Antibody Fv design against a Bacillus GntR family transcriptional regulator

Target sequence: MELFKRTNLDKTELLLLYIMKELEADKAPVKLSYNQLQDYLRANRNTTSKAIKGLKEQGLLSVTVGQGKASNTYQLILGTKV

Starting Fv: VH: QVQLQESGPGLVKPSETLSLTCTVSGFSISEHAWHWVRQAPGKGLEWLGVIFLMGFTYYNTPFTSRLTISVDTSKNQFSLKLSSVTAADTAVYYCARSIFAGADHWGQGTLVTVSS VL: EIVLTQSPDFQSVTPKEKVTITCRASQSIDNNLHWYQQKPDQSPKLLIKHAKKKESGIPSRFSGSGSGTDFTLTINSLEAEDAATYYCQQSFMMPITFGQGTKLEIK

The site is mostly helical. The heavy chain covers the target's L15, Y18 and I19 and hydrogen bonds to E22, while the light chain meets E24, Q36, D39 and Y40. Binder residues carry H: or L: for the heavy or light chain, and target residues have no prefix. Numbering is sequential along each chain. All structures are predicted, and the rankings are computed from their interfaces, not measured.

The first variant makes the substitution L:K49->L at a framework lysine that forms a salt bridge with E24. It ranks far lower than the starting design, which remains the current lead. Leucine finds no lasting contact, the pose shifts, and H:F100 leaves Y40, although H:M54 gains Y18. The charge pair probably helps hold the Fv in position.

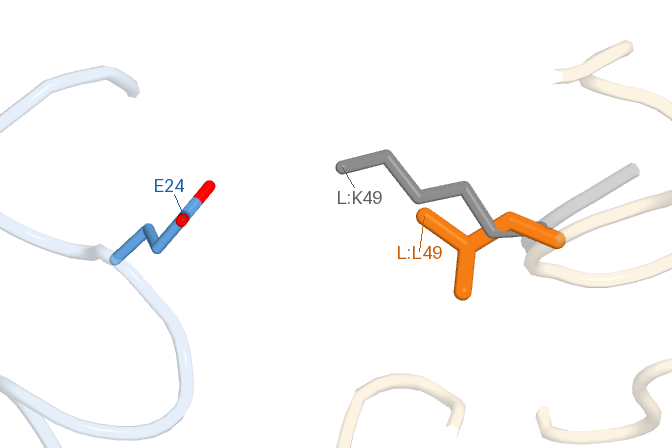
L:K49->L beside E24, with the old side chain gray, the new one orange and target residues blue. Throughout, dashed lines are the polar contacts of just the one model drawn; the discussion ignores those that don't recur across predictions.

L:D30->P replaces a CDR-L1 aspartate that has no consistent contact with the target. The variant ranks far lower, and its pose cannot be predicted reliably. Contacts do not explain this, though proline's rigid backbone may distort the loop.

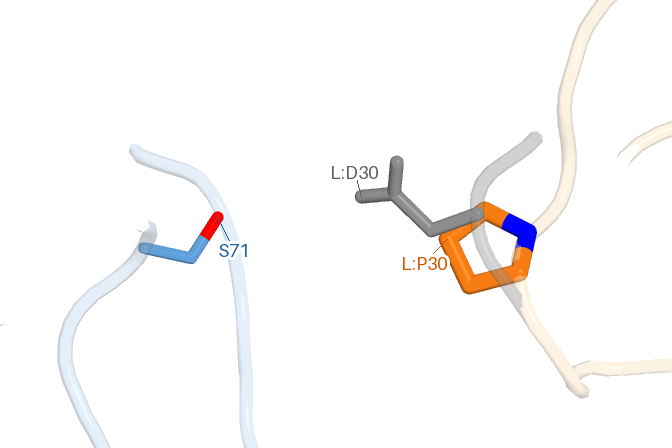
L:D30->P with target residue S71.

In CDR-L3, L:F92->Y adds a hydroxyl to a ring resting against Q36. This ranks higher and becomes the current lead. Tyrosine keeps that packing and hydrogen bonds to S33, the likely source of the gain. Elsewhere, H:E31 bonds to the M1 backbone and H:A101 meets L23, while H:Y58 loses its bond to the Y40 backbone.

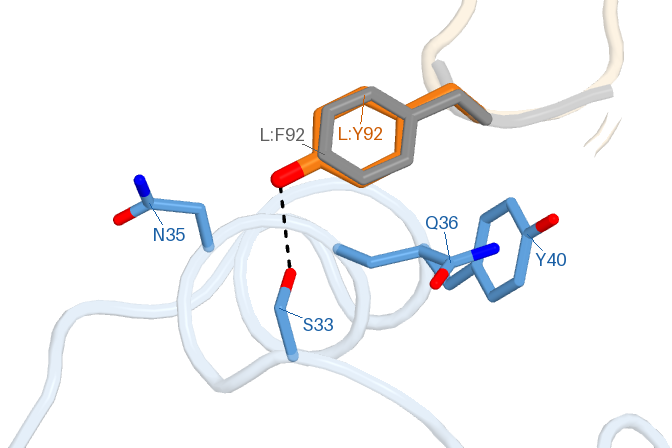
L:F92->Y among S33, N35, Q36 and Y40 of the target.

L:N32->Q lengthens a CDR-L1 amide that hydrogen bonds to Q36 in the current lead. The result ranks lower. Glutamine only grazes L23 and Q36, suggesting that the extra methylene carries the amide out of bonding position.

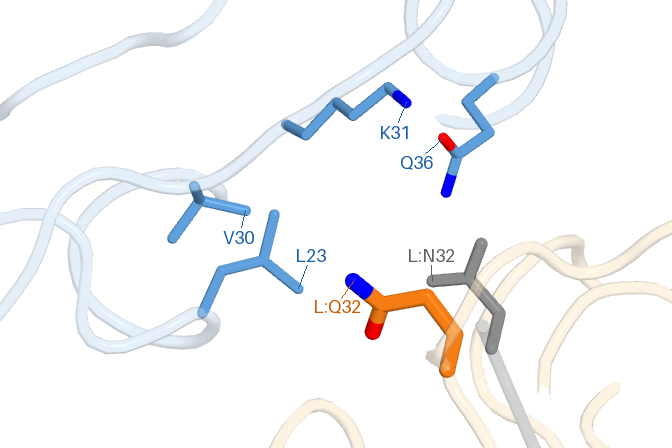
L:N32->Q with the target's L23, V30, K31 and Q36.

L:N32->R exchanges the same partner of Q36 for a long, positive side chain. It too ranks lower. Arginine merely brushes V30, K31 and L32, and the bond from L:Y92 to S33 disappears. It seems to give up defined polar contacts without packing closely in return.

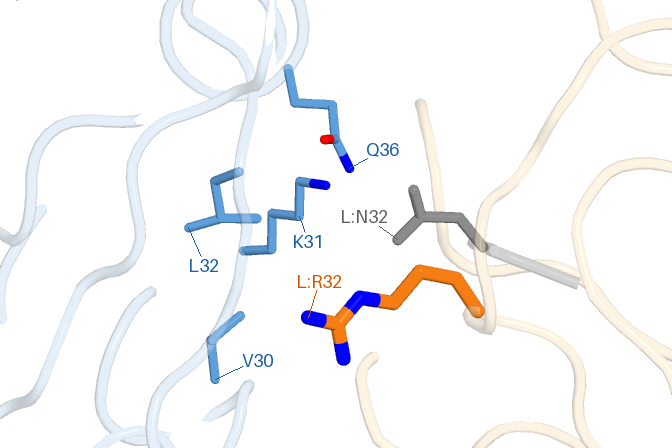
L:N32->R with the target's V30, K31, L32 and Q36.

On the heavy chain, H:H32->K replaces a CDR-H1 histidine that hydrogen bonds to E22. The ranking is about the same, so the current lead stays. Lysine forms a salt bridge with E24, and H:E31 forms another with K21. These pairs may simply offset the lost hydrogen bond.

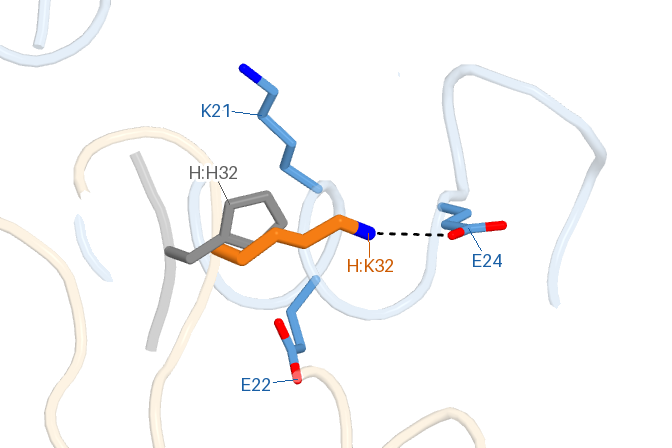
H:H32->K near target residues K21, E22 and E24.

H:H32->D puts an acid in place of that histidine and its bond to E22. This variant ranks far lower. Although its backbone bonds to Y18, the aspartate sits close to the negative E22, and H:E31 loses its bond to M1. Charge repulsion is the likely cost.

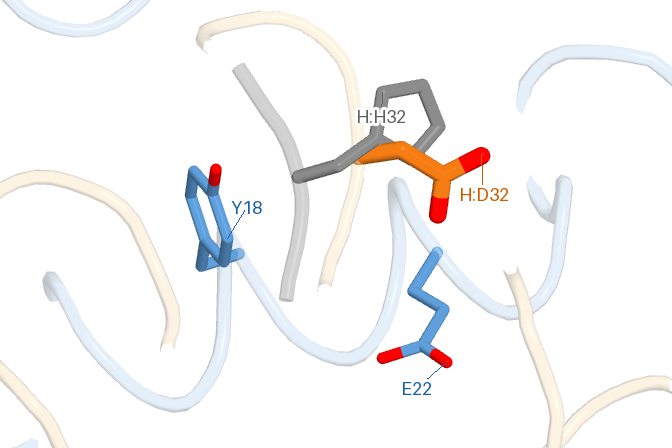
H:H32->D beside the target's Y18 and E22.

H:F56->V shrinks a CDR-H2 side chain that lies against K11 and L15. It ranks roughly level with the current lead and is not kept. Valine scarcely reaches K11, and the CDR-H1 bonds from H:E31 and H:H32 are lost. However, H:M54 now packs against L15 and H:Y58 regains the Y40 backbone, which may compensate.

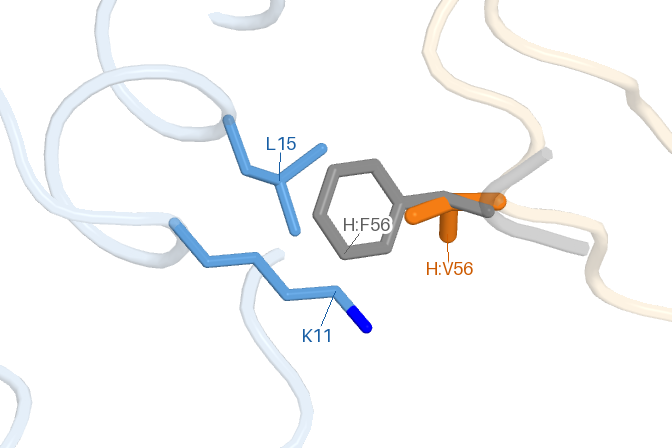
H:F56->V with target residues K11 and L15.

H:E31->G removes a side chain that rests on M1 and hydrogen bonds to its backbone. The design ranks lower. Glycine makes only glancing contact with Y18 and K21, and H:H32 loses its bond to E22, though the H:I99 backbone gains one. Both the missing side chain and a more flexible loop could contribute.

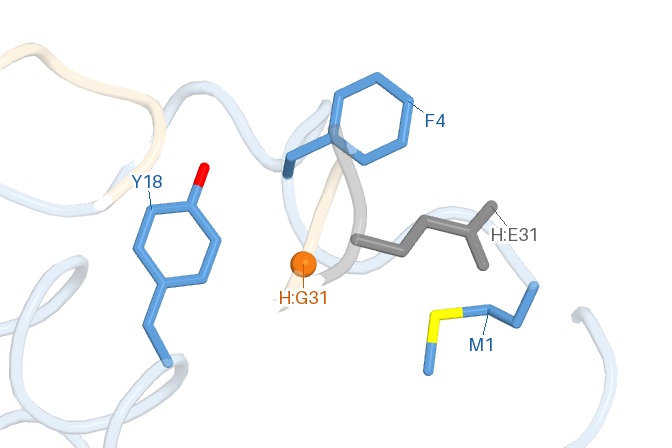
H:E31->G with the target's M1, F4 and Y18.

H:F56->L swaps the ring on K11 and L15 for a branched aliphatic group. This one ranks lower. Leucine retains only L15, while H:A33 stops packing against E22 and H:E31 loses its bond to M1. Size alone is no explanation, since the smaller valine is tolerated; the difference may be that no neighbors compensate here.

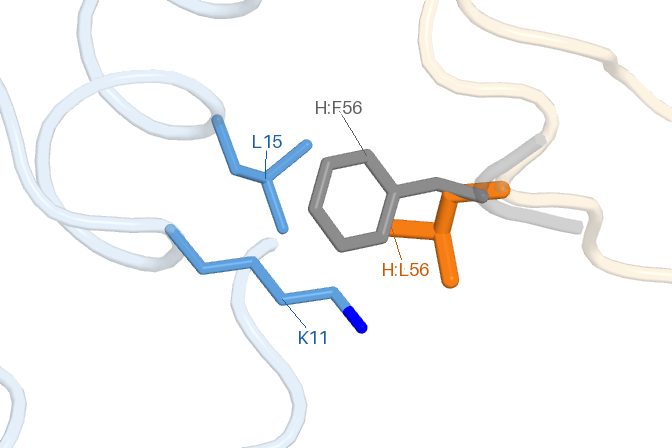
H:F56->L beside K11 and L15 of the target.

L:M94->E changes a CDR-L3 residue whose side chain lies on Y40 and whose backbone bonds to D39. It ranks lower than the current lead. Glutamate keeps the backbone bond and gains a salt bridge with R42, but gives up Y40 and brings negative charge near D39. Those costs apparently outweigh the new pair.

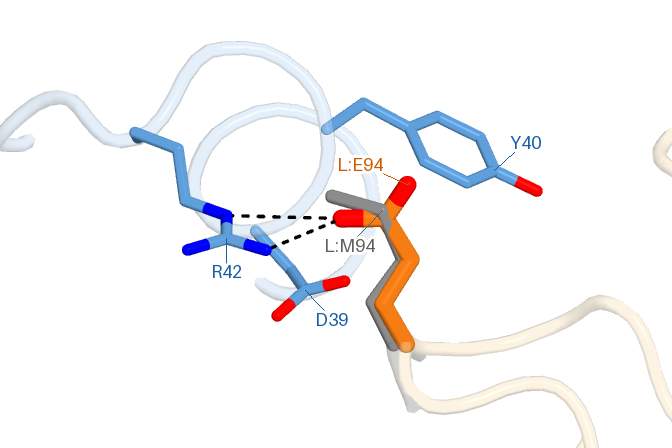
L:M94->E among target residues D39, Y40 and R42.

L:N32->F trades the asparagine bonded to Q36 for an aromatic ring. The variant ranks higher and becomes the current lead, carrying L:Y92 with it. Phenylalanine settles against L23, L32 and Q36, the L:Y92 backbone gains bonds to Q36 and Y40, and H:A101 meets E24. A broad nonpolar ring probably fills this leucine-lined patch better than asparagine, glutamine or arginine can.

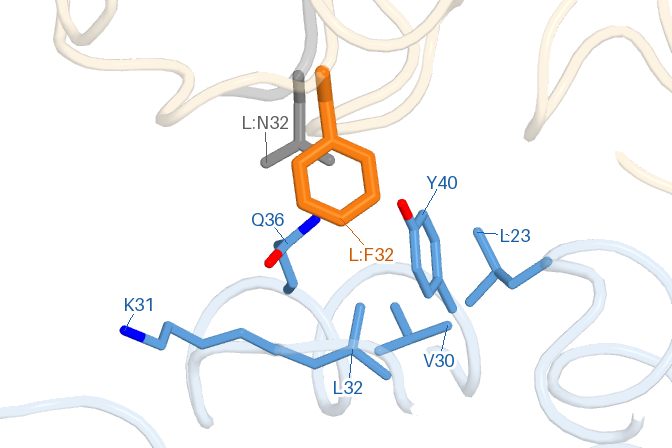
L:N32->F with the target's L23, V30, K31, L32, Q36 and Y40.

H:F52->I alters the CDR-H2 ring that spans L15, Y18 and I19. The ranking hardly moves, and phenylalanine stays. Isoleucine contacts only Y18, but H:F100 takes up I19 and H:S98 bonds to E22, so CDR-H3 appears to make up the difference.

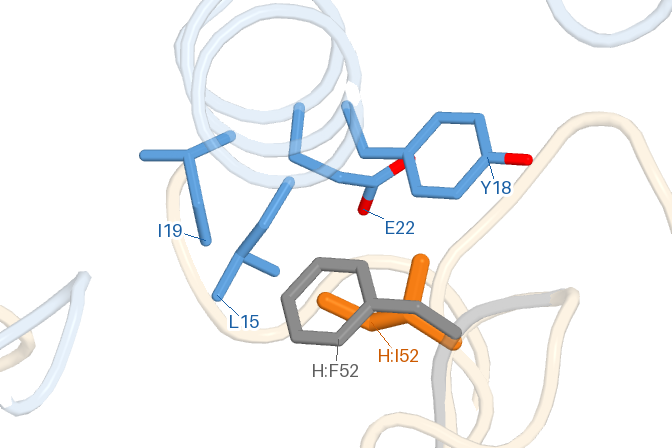
H:F52->I with target residues L15, Y18, I19 and E22.

H:Y58->K replaces a CDR-H2 tyrosine that bonds to the Y40 backbone and leans on R42. The lysine variant ranks lower. It still lies against R42, but the hydrogen bond is gone and two positive charges are now adjacent, both plausible penalties.

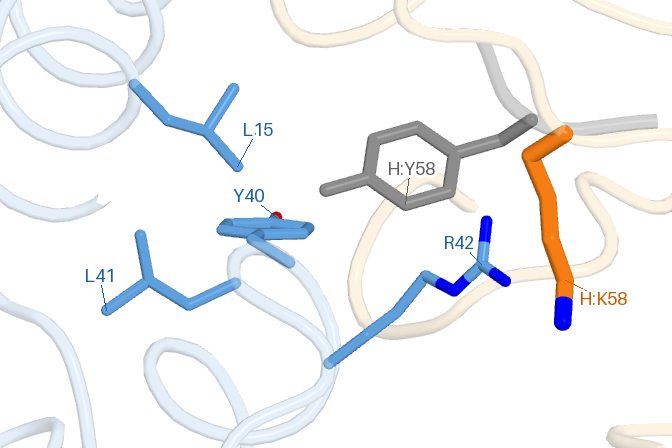
H:Y58->K near the target's L15, Y40, L41 and R42.

L:M93->L exchanges a CDR-L3 methionine touching D39 for another nonpolar residue. With the ranking essentially unchanged, the current lead stands. Leucine reaches Q36 as well as D39, but added nonpolar contact with these polar residues seems to be worth little.

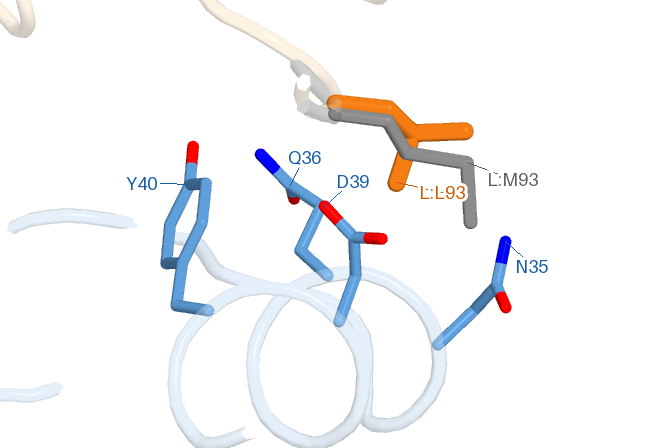
L:M93->L among N35, Q36, D39 and Y40 of the target.

H:H32->D is now tried with L:F32 present, again replacing the histidine bonded to E22. It ranks lower. Aspartate once more lies near E22, supporting the inference of repulsion in both backgrounds.

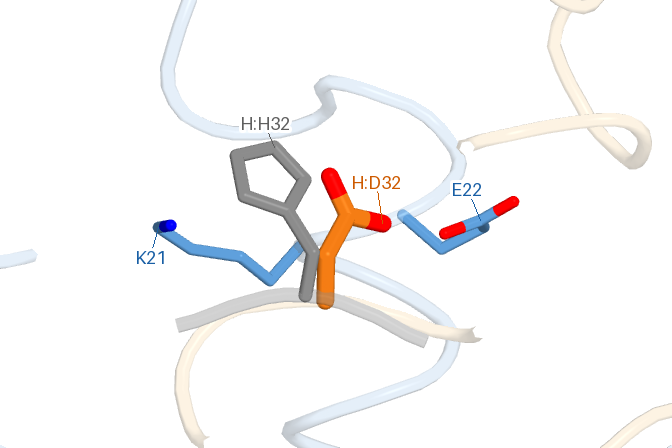
H:H32->D with target residues K21 and E22.

H:H32->R substitutes arginine for the same hydrogen-bond partner of E22. It ranks about even with the current lead and is not adopted. Arginine rests against E22 but approaches the positive K21 and K27, while H:F56 gains L14 and L:M94 gains R42. Added packing and repulsion may roughly cancel.

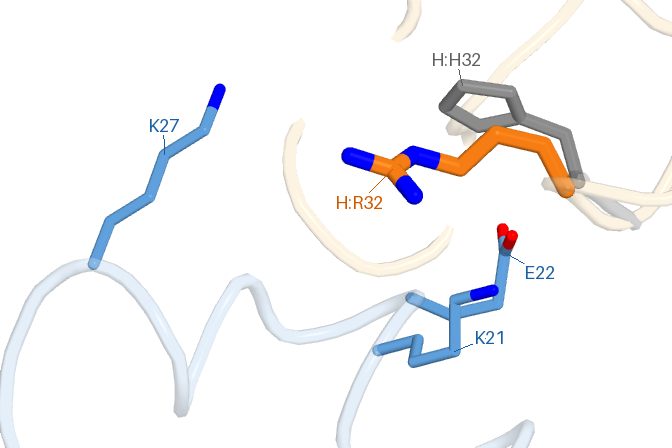
H:H32->R beside the target's K21, E22 and K27.

The best design overall is L:F92->Y + L:N32->F. It ranks far higher than the starting Fv, and its interface is predicted with confidence.

Final Fv: VH: QVQLQESGPGLVKPSETLSLTCTVSGFSISEHAWHWVRQAPGKGLEWLGVIFLMGFTYYNTPFTSRLTISVDTSKNQFSLKLSSVTAADTAVYYCARSIFAGADHWGQGTLVTVSS VL: EIVLTQSPDFQSVTPKEKVTITCRASQSIDNFLHWYQQKPDQSPKLLIKHAKKKESGIPSRFSGSGSGTDFTLTINSLEAEDAATYYCQQSYMMPITFGQGTKLEIK

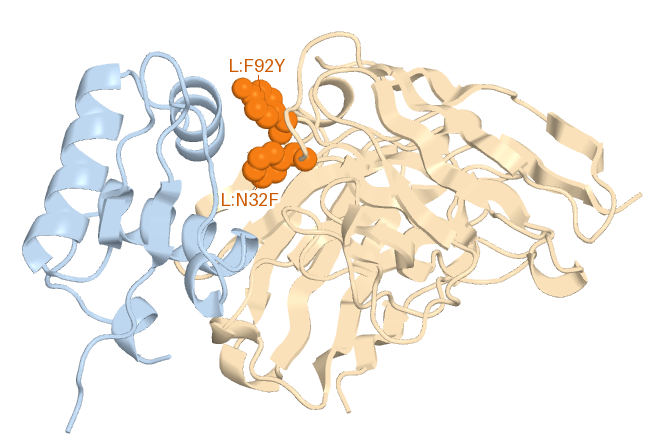
The final complex, with the target pale blue, the binder pale orange and the side chains from L:F92->Y + L:N32->F as orange spheres.

The predictions favor aromatic light-chain residues around Q36: phenylalanine at L:32 to cover the target's L23 and L32, and tyrosine at L:92 to reach S33 with its hydroxyl. They also favor keeping L:K49 opposite E24, nonpolar L:M94 on Y40, H:Y58 between the Y40 backbone and R42, and glutamate over glycine at H:31. Backbone bonds from H:A33 to E22 and from CDR-L3 to Q36, D39 and Y40 support the modelled interface, as does H:F100 against E22 and Y40, though no variant isolates their contributions.

There is some latitude elsewhere. H:32 accepts histidine, lysine or arginine, and L:93 accepts leucine. Over L15, Y18 and I19, smaller hydrophobic residues at H:52 or H:56 hold their rank only in the models where neighbors add contacts. The predictions argue against acids near E22 or D39, lysine at H:58 beside R42, long polar side chains at L:32, leucine at L:49 or H:56, and proline at L:30.